Engineer: The target is bacterial 2,3,4,5-tetrahydropyridine-2,6-dicarboxylate N-acetyltransferase: MIRADLNSIEIGSFTNIQDLSVLHVETSHPMKIGSHVSVGHRAILHGCTIEDKVLIGMGAIIMNGAKIGEGSVIGAGALVTENAVIPPRSLVIGFPGKIRRNVSDEELAQIESAAKSYAETAMGYFEA

The starting design is a 64-residue minibinder: SHLEPKSLEEMREMLKELAEEELEKRGGEILAVDEEETKDASIVTIVMRDKNGEIHILVMIRKN

This is the structural model for those sequences.
């Protein structure tokens, strides 16, 4: 019996993953999640890299090899496709996800300051 | 918290359904199911091998 090796998943400090989110890694696609990241409930994260201060909306799907740049927001239910490279401070919305605008300094400060329930509150703010 | 977390048993069942759906698409088998409770989280882990020999690790987390 092969025991799961959690060294394939790295998660930084002050990062919050909400209930029922699933991390799905493959040996060829490990996962790294930075610090001050918020992941909304029922998200599905494949073997991806998520930089610091990123917000992943509830129900979002991040595919293998995707890289989410620092300070970015992935909208609720958005799909970030395989090997996508999302620049820092990008707002991504849709299925499939498209970059719609940059994340402002004020919005970034909100990501950093509203940790525990941030995914739900911040999604309302950003989806306007 | 104001959210009612699901039990480890419910988390296990949900994650097994996802794993079985993956195996219908990919082929292969579940190798292990593990449940862990820490002071910060409840964690369910499923390890599976697809028909090409690739190992998949699925982890479902509930904070608190």
């Amino acid at each position: 019996m092969i025991r799961a090796d959690l060294n394939s998943i790295e998660i930084g400090s002050f990062t919050n993953i909400q209930d029922l989110s699933v991390l799905h890694v493959e040996t060829s696609h490990p996962m790294k999640i930075g610090s001050h990241v918020s992941v909304g409930h029922r998200a599905i994260l494949h073997g991806c890299t998520i930089e610091d201060k990123v917000l992943i909306g509830m129900g979002a799907i991040i595919m293998n090899g995707a890289k989410i740049g620092e300070g970015s927001v992935i909208g609720a239910g958005a799909l970030v496709t395989e090997n996508a490279v999302i620049p820092p401070r990008s707002l991504v919305i849709g299925f499939p996800g498209k970059i719609r605008r940059n994340v402002s300094d004020e919005e970034l400060a909100q990501i950093e300051s509203a940790a525990k329930s941030y995914a739900e509150t911040a999604m309302g703010y950003f989806e306007a | 918290s104001h959210l009612e977390p699901k039990s480890l048993e419910e988390m296990r069942e949900m994650l097994k359904e996802l794993a079985e759906e993956e195996l219908e698409k990919r082929g292969g088998e579940i190798l292990a199911v593990d449940e862990e409770e820490t002071k910060d989280a409840s964690i369910v882990t499923i390890v599976m091998r697809d028909k090409n020999g690739e190992i998949h690790i699925l982890v479902m987390i509930r904070k608190n």

Where do they meet?

Analyst: The binder's third strand pairs backbone to backbone with the target's L20 to T27 stretch, while its first helix lies against target V22 and H24. All structures and outcomes here are model predictions, untested by experiment.

Engineer: Binder I55 and V59 make backbone hydrogen bonds to target T27 and L23, and I55 also packs on T27. What's your best estimate: does I55->Q/V59->I strengthen, weaken or preserve binding?

Analyst: Strengthens, by this estimate, so this becomes the working design. Both backbone bonds persist, though Q55 gives up the packing. Isoleucine may fill the space near target L23 better, but neither substitution can be credited alone.

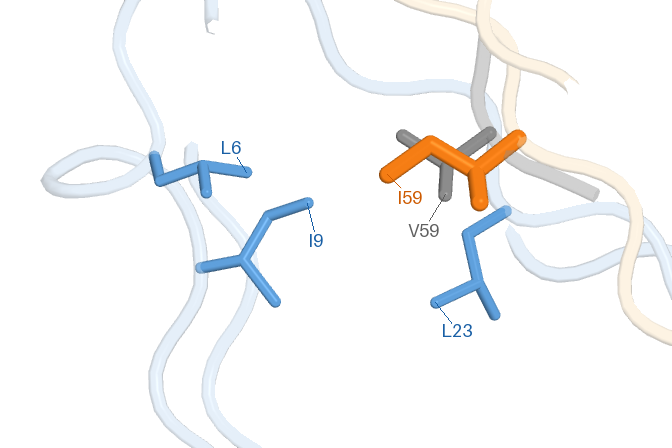
V59->I near target L6, I9 and L23, with the old side chain gray, the new one orange and target residues blue. Each close-up shows one of several predicted models, with close polar atoms joined by dashes; some don't hold up in repeat predictions, and the text doesn't count them.

Engineer: Binder E54 hydrogen-bonds to target T27 and S28, close to the like-charged E26, and binder L58 packs on target H24. Would E54->L/L58->M hurt the binder's grip?

Analyst: Yes, it is predicted to weaken binding. M58 adds contact with target V22, but L54 only packs on target E26, and binder R26 loses its salt bridge to that glutamate. Losing these polar contacts may outweigh removing the repulsion.

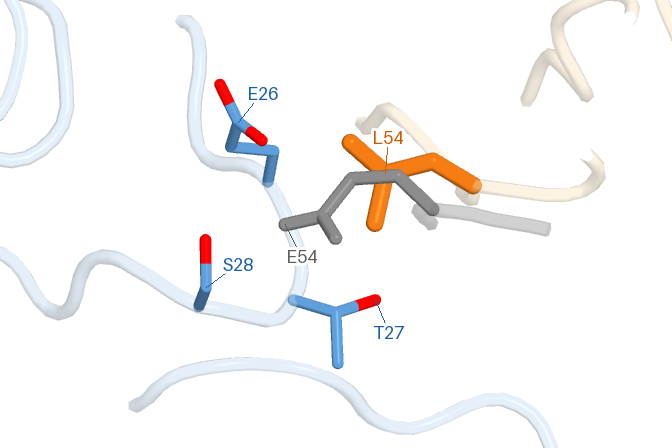
E54->L near target E26, T27 and S28.

Engineer: On the second strand, binder V47 has no steady target contact and M48 grazes target H24. Does V47->M/M48->H weaken binding?

Analyst: Yes, in the model it does. Neither new residue holds a contact, and binder I57 stops packing on target V25, so the effect may be indirect.

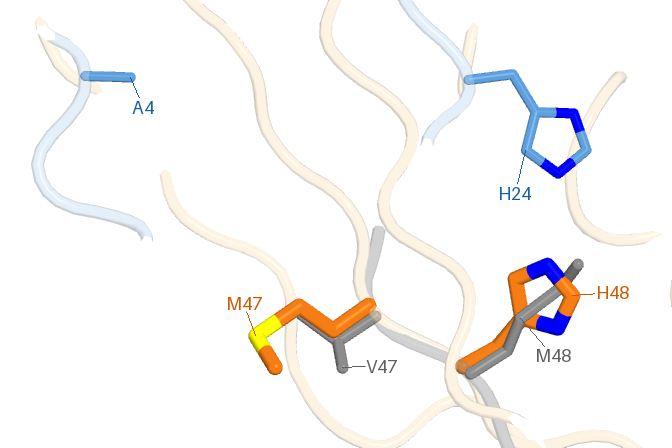
V47->M/M48->H near target A4 and H24.

Engineer: Binder Q55 and I59 pair with the backbone of target T27 and L23. Does Q55->P/I59->V reduce affinity?

Analyst: Yes, predicted affinity falls sharply, and no reliable pose emerges. The starting design tolerates V59, so I suspect proline, which lacks the amide hydrogen used in strand pairing.

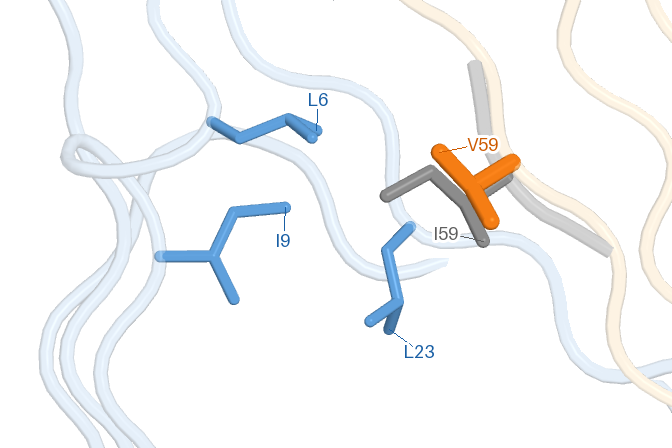
I59->V near target L6, I9 and L23.

Engineer: Claim: I59->H alone, at that backbone link to target L23, binds better than the working design. Agree or disagree?

Analyst: Disagree; it is predicted to bind far worse, with no settled placement. A polar ring probably fits poorly among the target's aliphatic L6, I9 and L23.

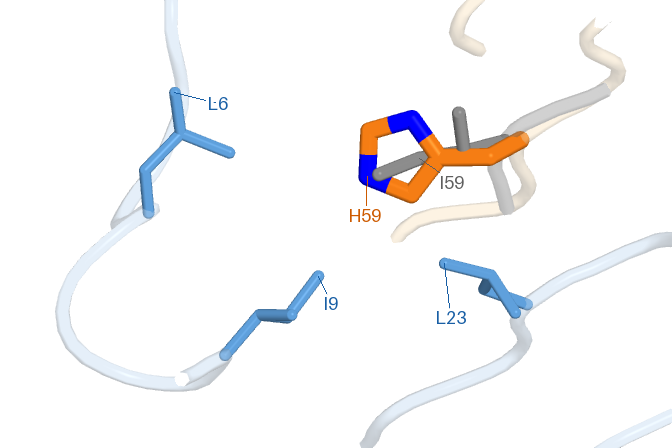
I59->H laid onto the earlier design's pose, near target L6, I9 and L23.

Engineer: Binder E22 and L58 both pack on target H24. What's your estimate for E22->D/L58->E?

Analyst: It weakens binding, by this estimate. D22 only brushes target H24, while E58 packs on it and adds a hydrogen bond. That bond may not repay the cost of partly burying a charge.

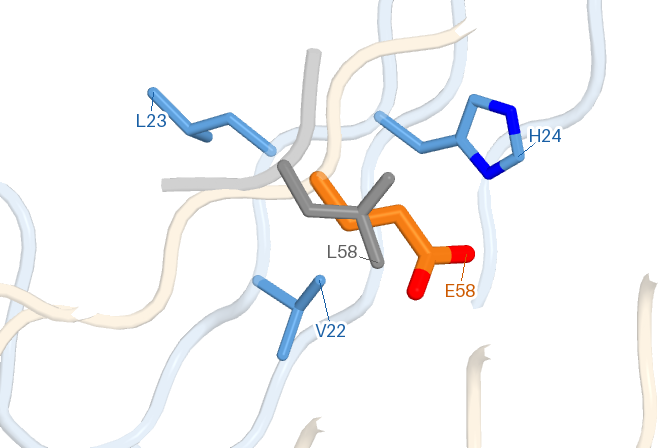
L58->E near target V22, L23 and H24.

Engineer: Binder I61 makes a backbone hydrogen bond to target L20. Would I61->M hurt the grip?

Analyst: No, it is expected to improve it, and M61 joins the working design. It keeps the bond and packs on target I17, although binder I57 loses its packing on target V25. Flexible methionine may fit more comfortably, but isoleucine reaches I17 in the starting design too, so that contact is an incomplete explanation.

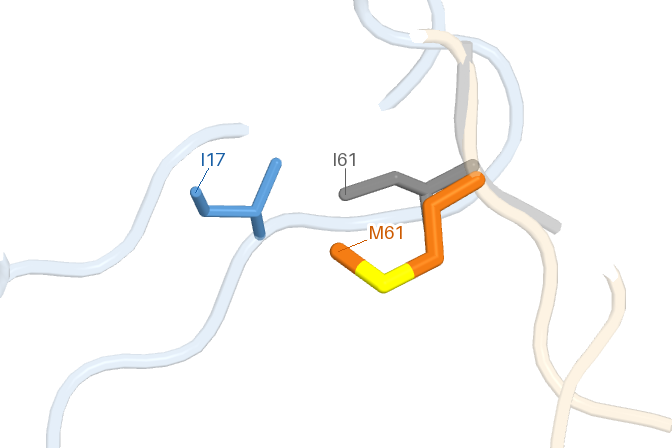
I61->M near target I17.

Engineer: Binder E22 rests on target H24. Does E22->R weaken binding?

Analyst: Yes, severely in the prediction, which finds no dependable pose. A long, positive side chain may be unwelcome beside target H24 and H46.

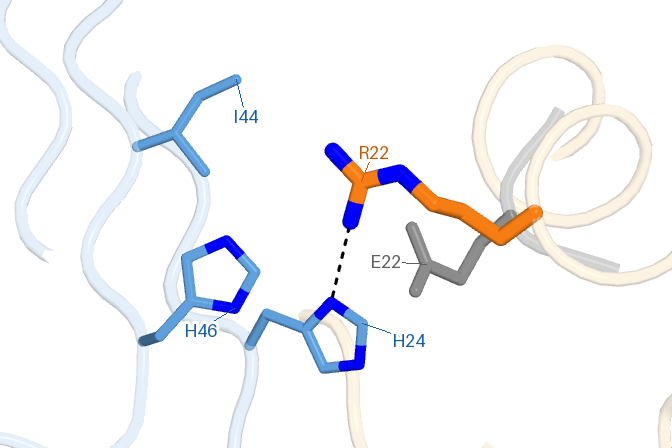
E22->R near target H24, I44 and H46.

Engineer: Binder E4 skims target L20 and R42, V47 holds no contact, and L58 packs on target H24. Does E4->D/V47->Y/L58->Y reduce affinity?

Analyst: No, predicted affinity rises, and all three enter the working design. D4 packs on target L20 and forms a salt bridge with R42. Y58 both packs on and hydrogen-bonds to target H24, without bringing a charge, while Y47 just brushes target R3 and L6. D4 and Y58 look the likelier contributors, though neither is isolated.

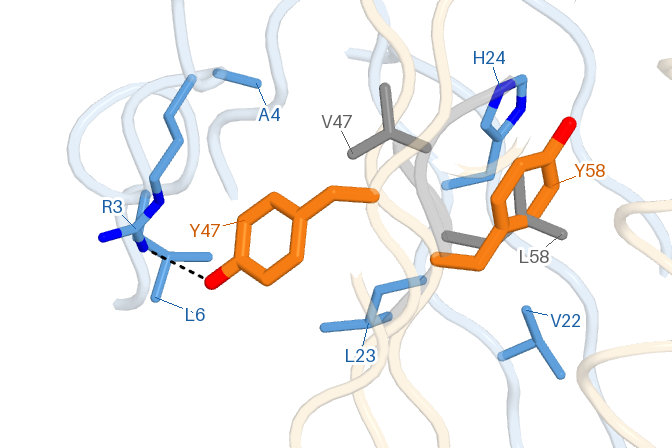
L58->Y/V47->Y near target R3, L6, V22 and H24.

Engineer: Binder M14 grazes target R42, I57 packs on target L6 and V25, and Y58 hydrogen-bonds to target H24. Claim: M14->D/I57->F/Y58->H binds better. Agree?

Analyst: Disagree; the computed binding is far worse. F57 keeps its contacts, but D14 makes none, H58 packs without the hydrogen bond, and the binder's N-terminal loop loses contacts with target L20 and R42. Aspartate may unsettle the helix beside that loop.

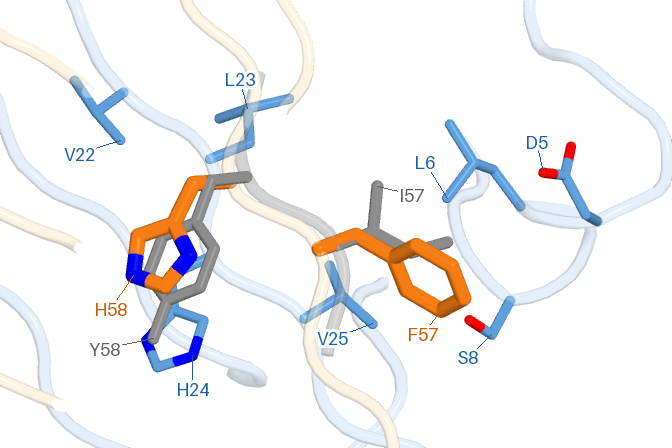
I57->F/Y58->H near target L6, V22, H24 and V25.

Engineer: Binder L18 packs on target V22. Does L18->F strengthen, weaken or preserve binding?

Analyst: Preserves it, by this estimate, so L18 stays. F18 also reaches target I44, but the extra hydrophobic contact brings no clear gain.

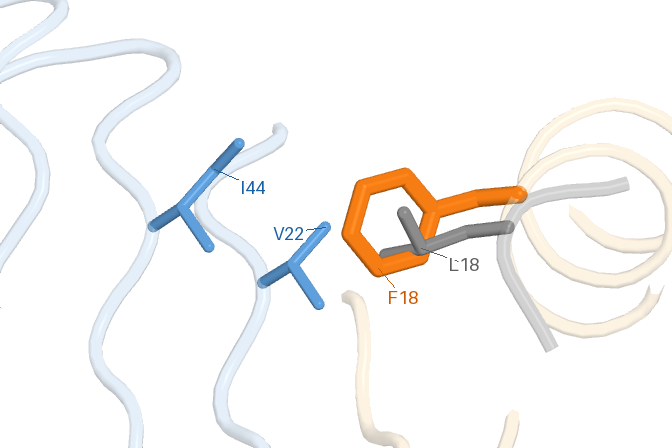
L18->F near target V22 and I44.

Engineer: Binder E54 hydrogen-bonds to target T27 and S28, I57 packs on target L6 and V25, and M60 on target L20. Would E54->K/I57->V/M60->K hurt the grip?

Analyst: Yes, badly, according to the model; no convincing complex forms. Lysine could complement target E26, but it also replaces a hydrophobic contact at binder position 60, and V57 offers less packing surface. Their shares can't be separated.

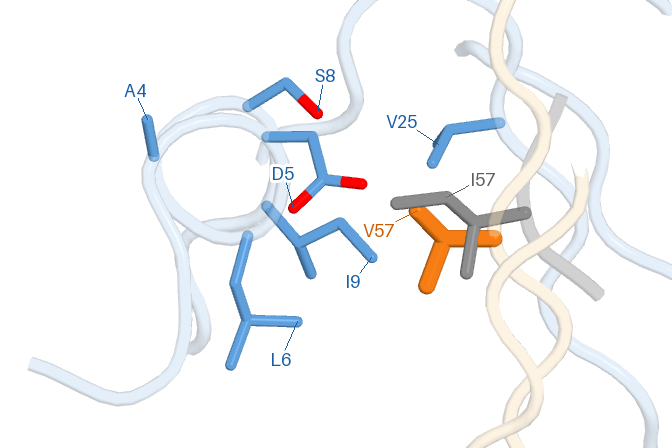
I57->V near target L6, I9 and V25.

Engineer: With binder L18 on target V22 and E54 bonded to target T27 and S28, does L18->V/E54->D weaken binding?

Analyst: No, predicted binding looks about the same, and the working design stands. V18 hardly reaches target V22, and D54 loses the hydrogen bonds while staying near target E26. Those bonds therefore seem dispensable here, perhaps offset by binder M11 now packing on target L20.

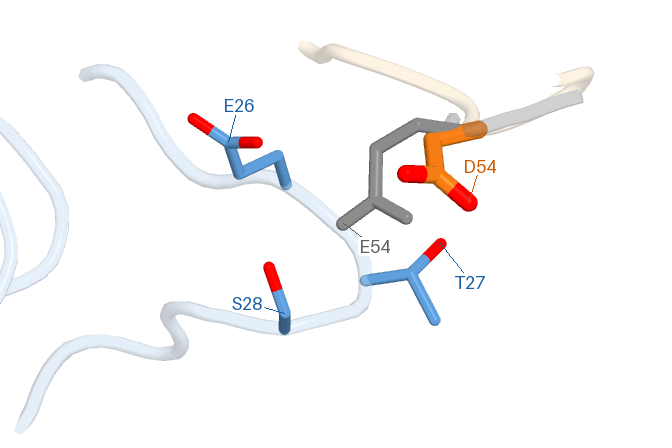
E54->D near target E26, T27 and S28.

Engineer: Binder E54 still contacts target E26 through S28, and M60 packs on target L20. Does E54->N/M60->Y reduce affinity?

Analyst: Yes, predicted affinity drops steeply, and the pose is uncertain. Tyrosine may be too bulky at binder position 60, or position 54 may need its acid.

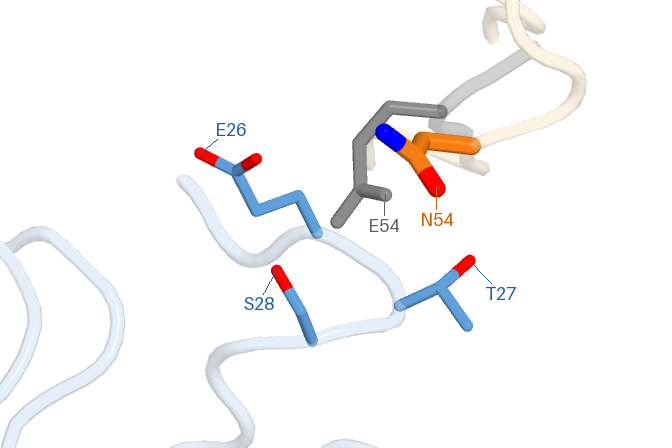
E54->N near target E26, T27 and S28.

Engineer: Binder Q55 bonds to target T27, Y58 to target H24, and M61 to target L20 while packing on I17. Claim: Q55->I/Y58->I/M61->I binds better. Agree?

Analyst: Disagree; it is expected to bind far worse. Strand pairing survives and I61 touches target I17, but I58 cannot hydrogen-bond to target H24, and binder H56 stops packing there. A looser hold on that histidine may contribute, as may undoing the favorable M61.

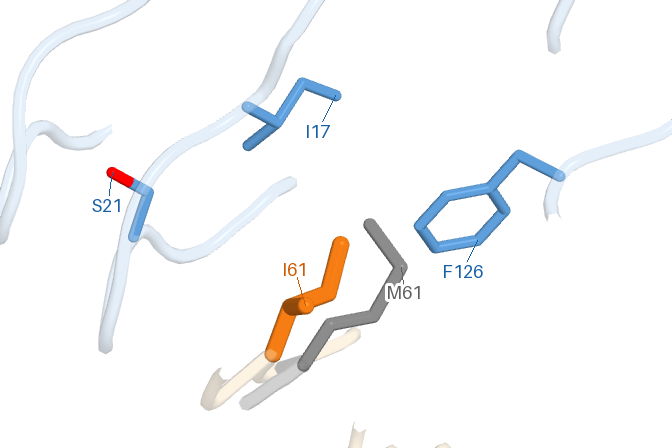
M61->I near target I17, S21 and F126.

Engineer: Binder E22 now has no steady target contact, and neither does L31. What's your estimate for E22->D/L31->I?

Analyst: It strengthens binding, by this estimate, and becomes the working design. D22 lightly touches target H24 and H46, I31 makes no contact, and binder L18 gains packing on target I44. The helix may seat better, but the contacts explain little. D22 fared worse alongside E58, so context seems to matter.

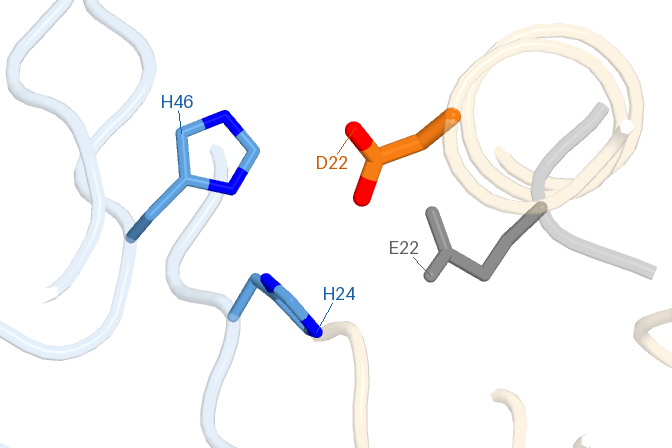
E22->D near target H24 and H46.

Engineer: Binder D34 forms a salt bridge with target R3, and N64 has no steady contact. Would D34->I/N64->R hurt the grip?

Analyst: Yes, it is predicted to weaken binding greatly. Neither new residue engages the target. The lost salt bridge is the likeliest cause, though R64 could contribute.

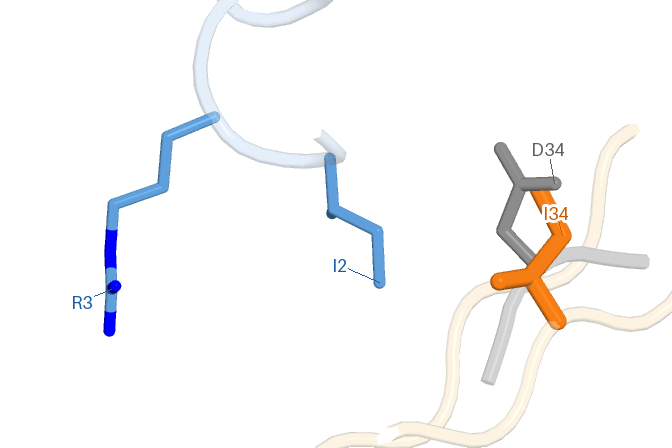
D34->I near target I2 and R3.

Engineer: Binder D22 brushes target H24 and H46, E54 bonds to target T27 and S28, and I59 pairs with target L23. Does D22->I/E54->N/I59->R weaken binding?

Analyst: Yes, by a large predicted margin. I22 loses contact, N54 merely packs on target T27, and binder M60 leaves target V22. R59 keeps the backbone bond, but its charge probably suits those aliphatic surroundings poorly, much as histidine does.

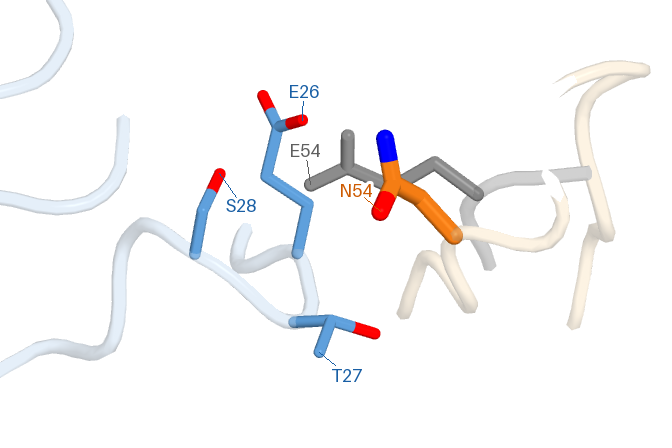
E54->N near target E26, T27 and S28.

Engineer: Which design is best overall?

Analyst: The mutant carrying E4->D/E22->D/L31->I/V47->Y/I55->Q/L58->Y/V59->I/I61->M. It has a confidently modelled interface and is predicted to bind far better than the starting design: SHLDPKSLEEMREMLKELAEEDLEKRGGEIIAVDEEETKDASIVTIYMRDKNGEQHIYIMMRKN

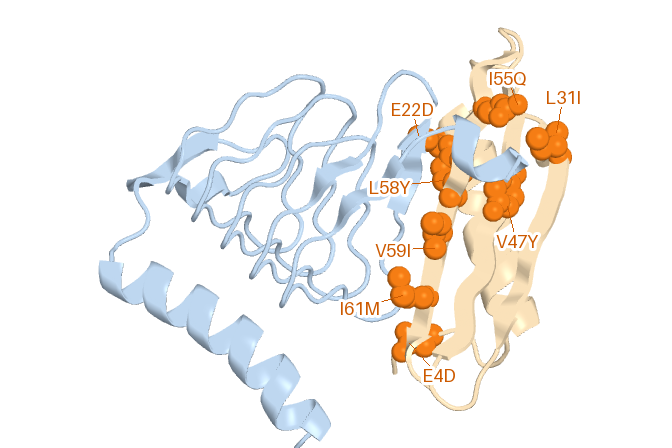
The final complex, with the target pale blue, the binder pale orange and side chains that differ from the start as orange spheres.

Engineer: So what does this target want?

Analyst: The predictions favor an unbroken binder strand paired along target L20 to V25. On it, they favor hydrophobic I57, I59, M60 and M61, with H56 and Y58 hydrogen-bonding to target H24. Binder L15 and L18 cover target V22, and position 18 tolerates different hydrophobic sizes.

Around the edge, they favor acids at binder positions 4 and 34 for target R42 and R3, and binder R26 for target E26. An acid also seems preferred at binder positions 22 and 54, despite the latter's like-charged neighbor.

The clearest things to avoid are arginine at binder position 22 and histidine at 59. Proline in the pairing strand, charge at 58 or 59, and replacing D34 or M60 also look unfavorable, though that evidence comes from combined substitutions.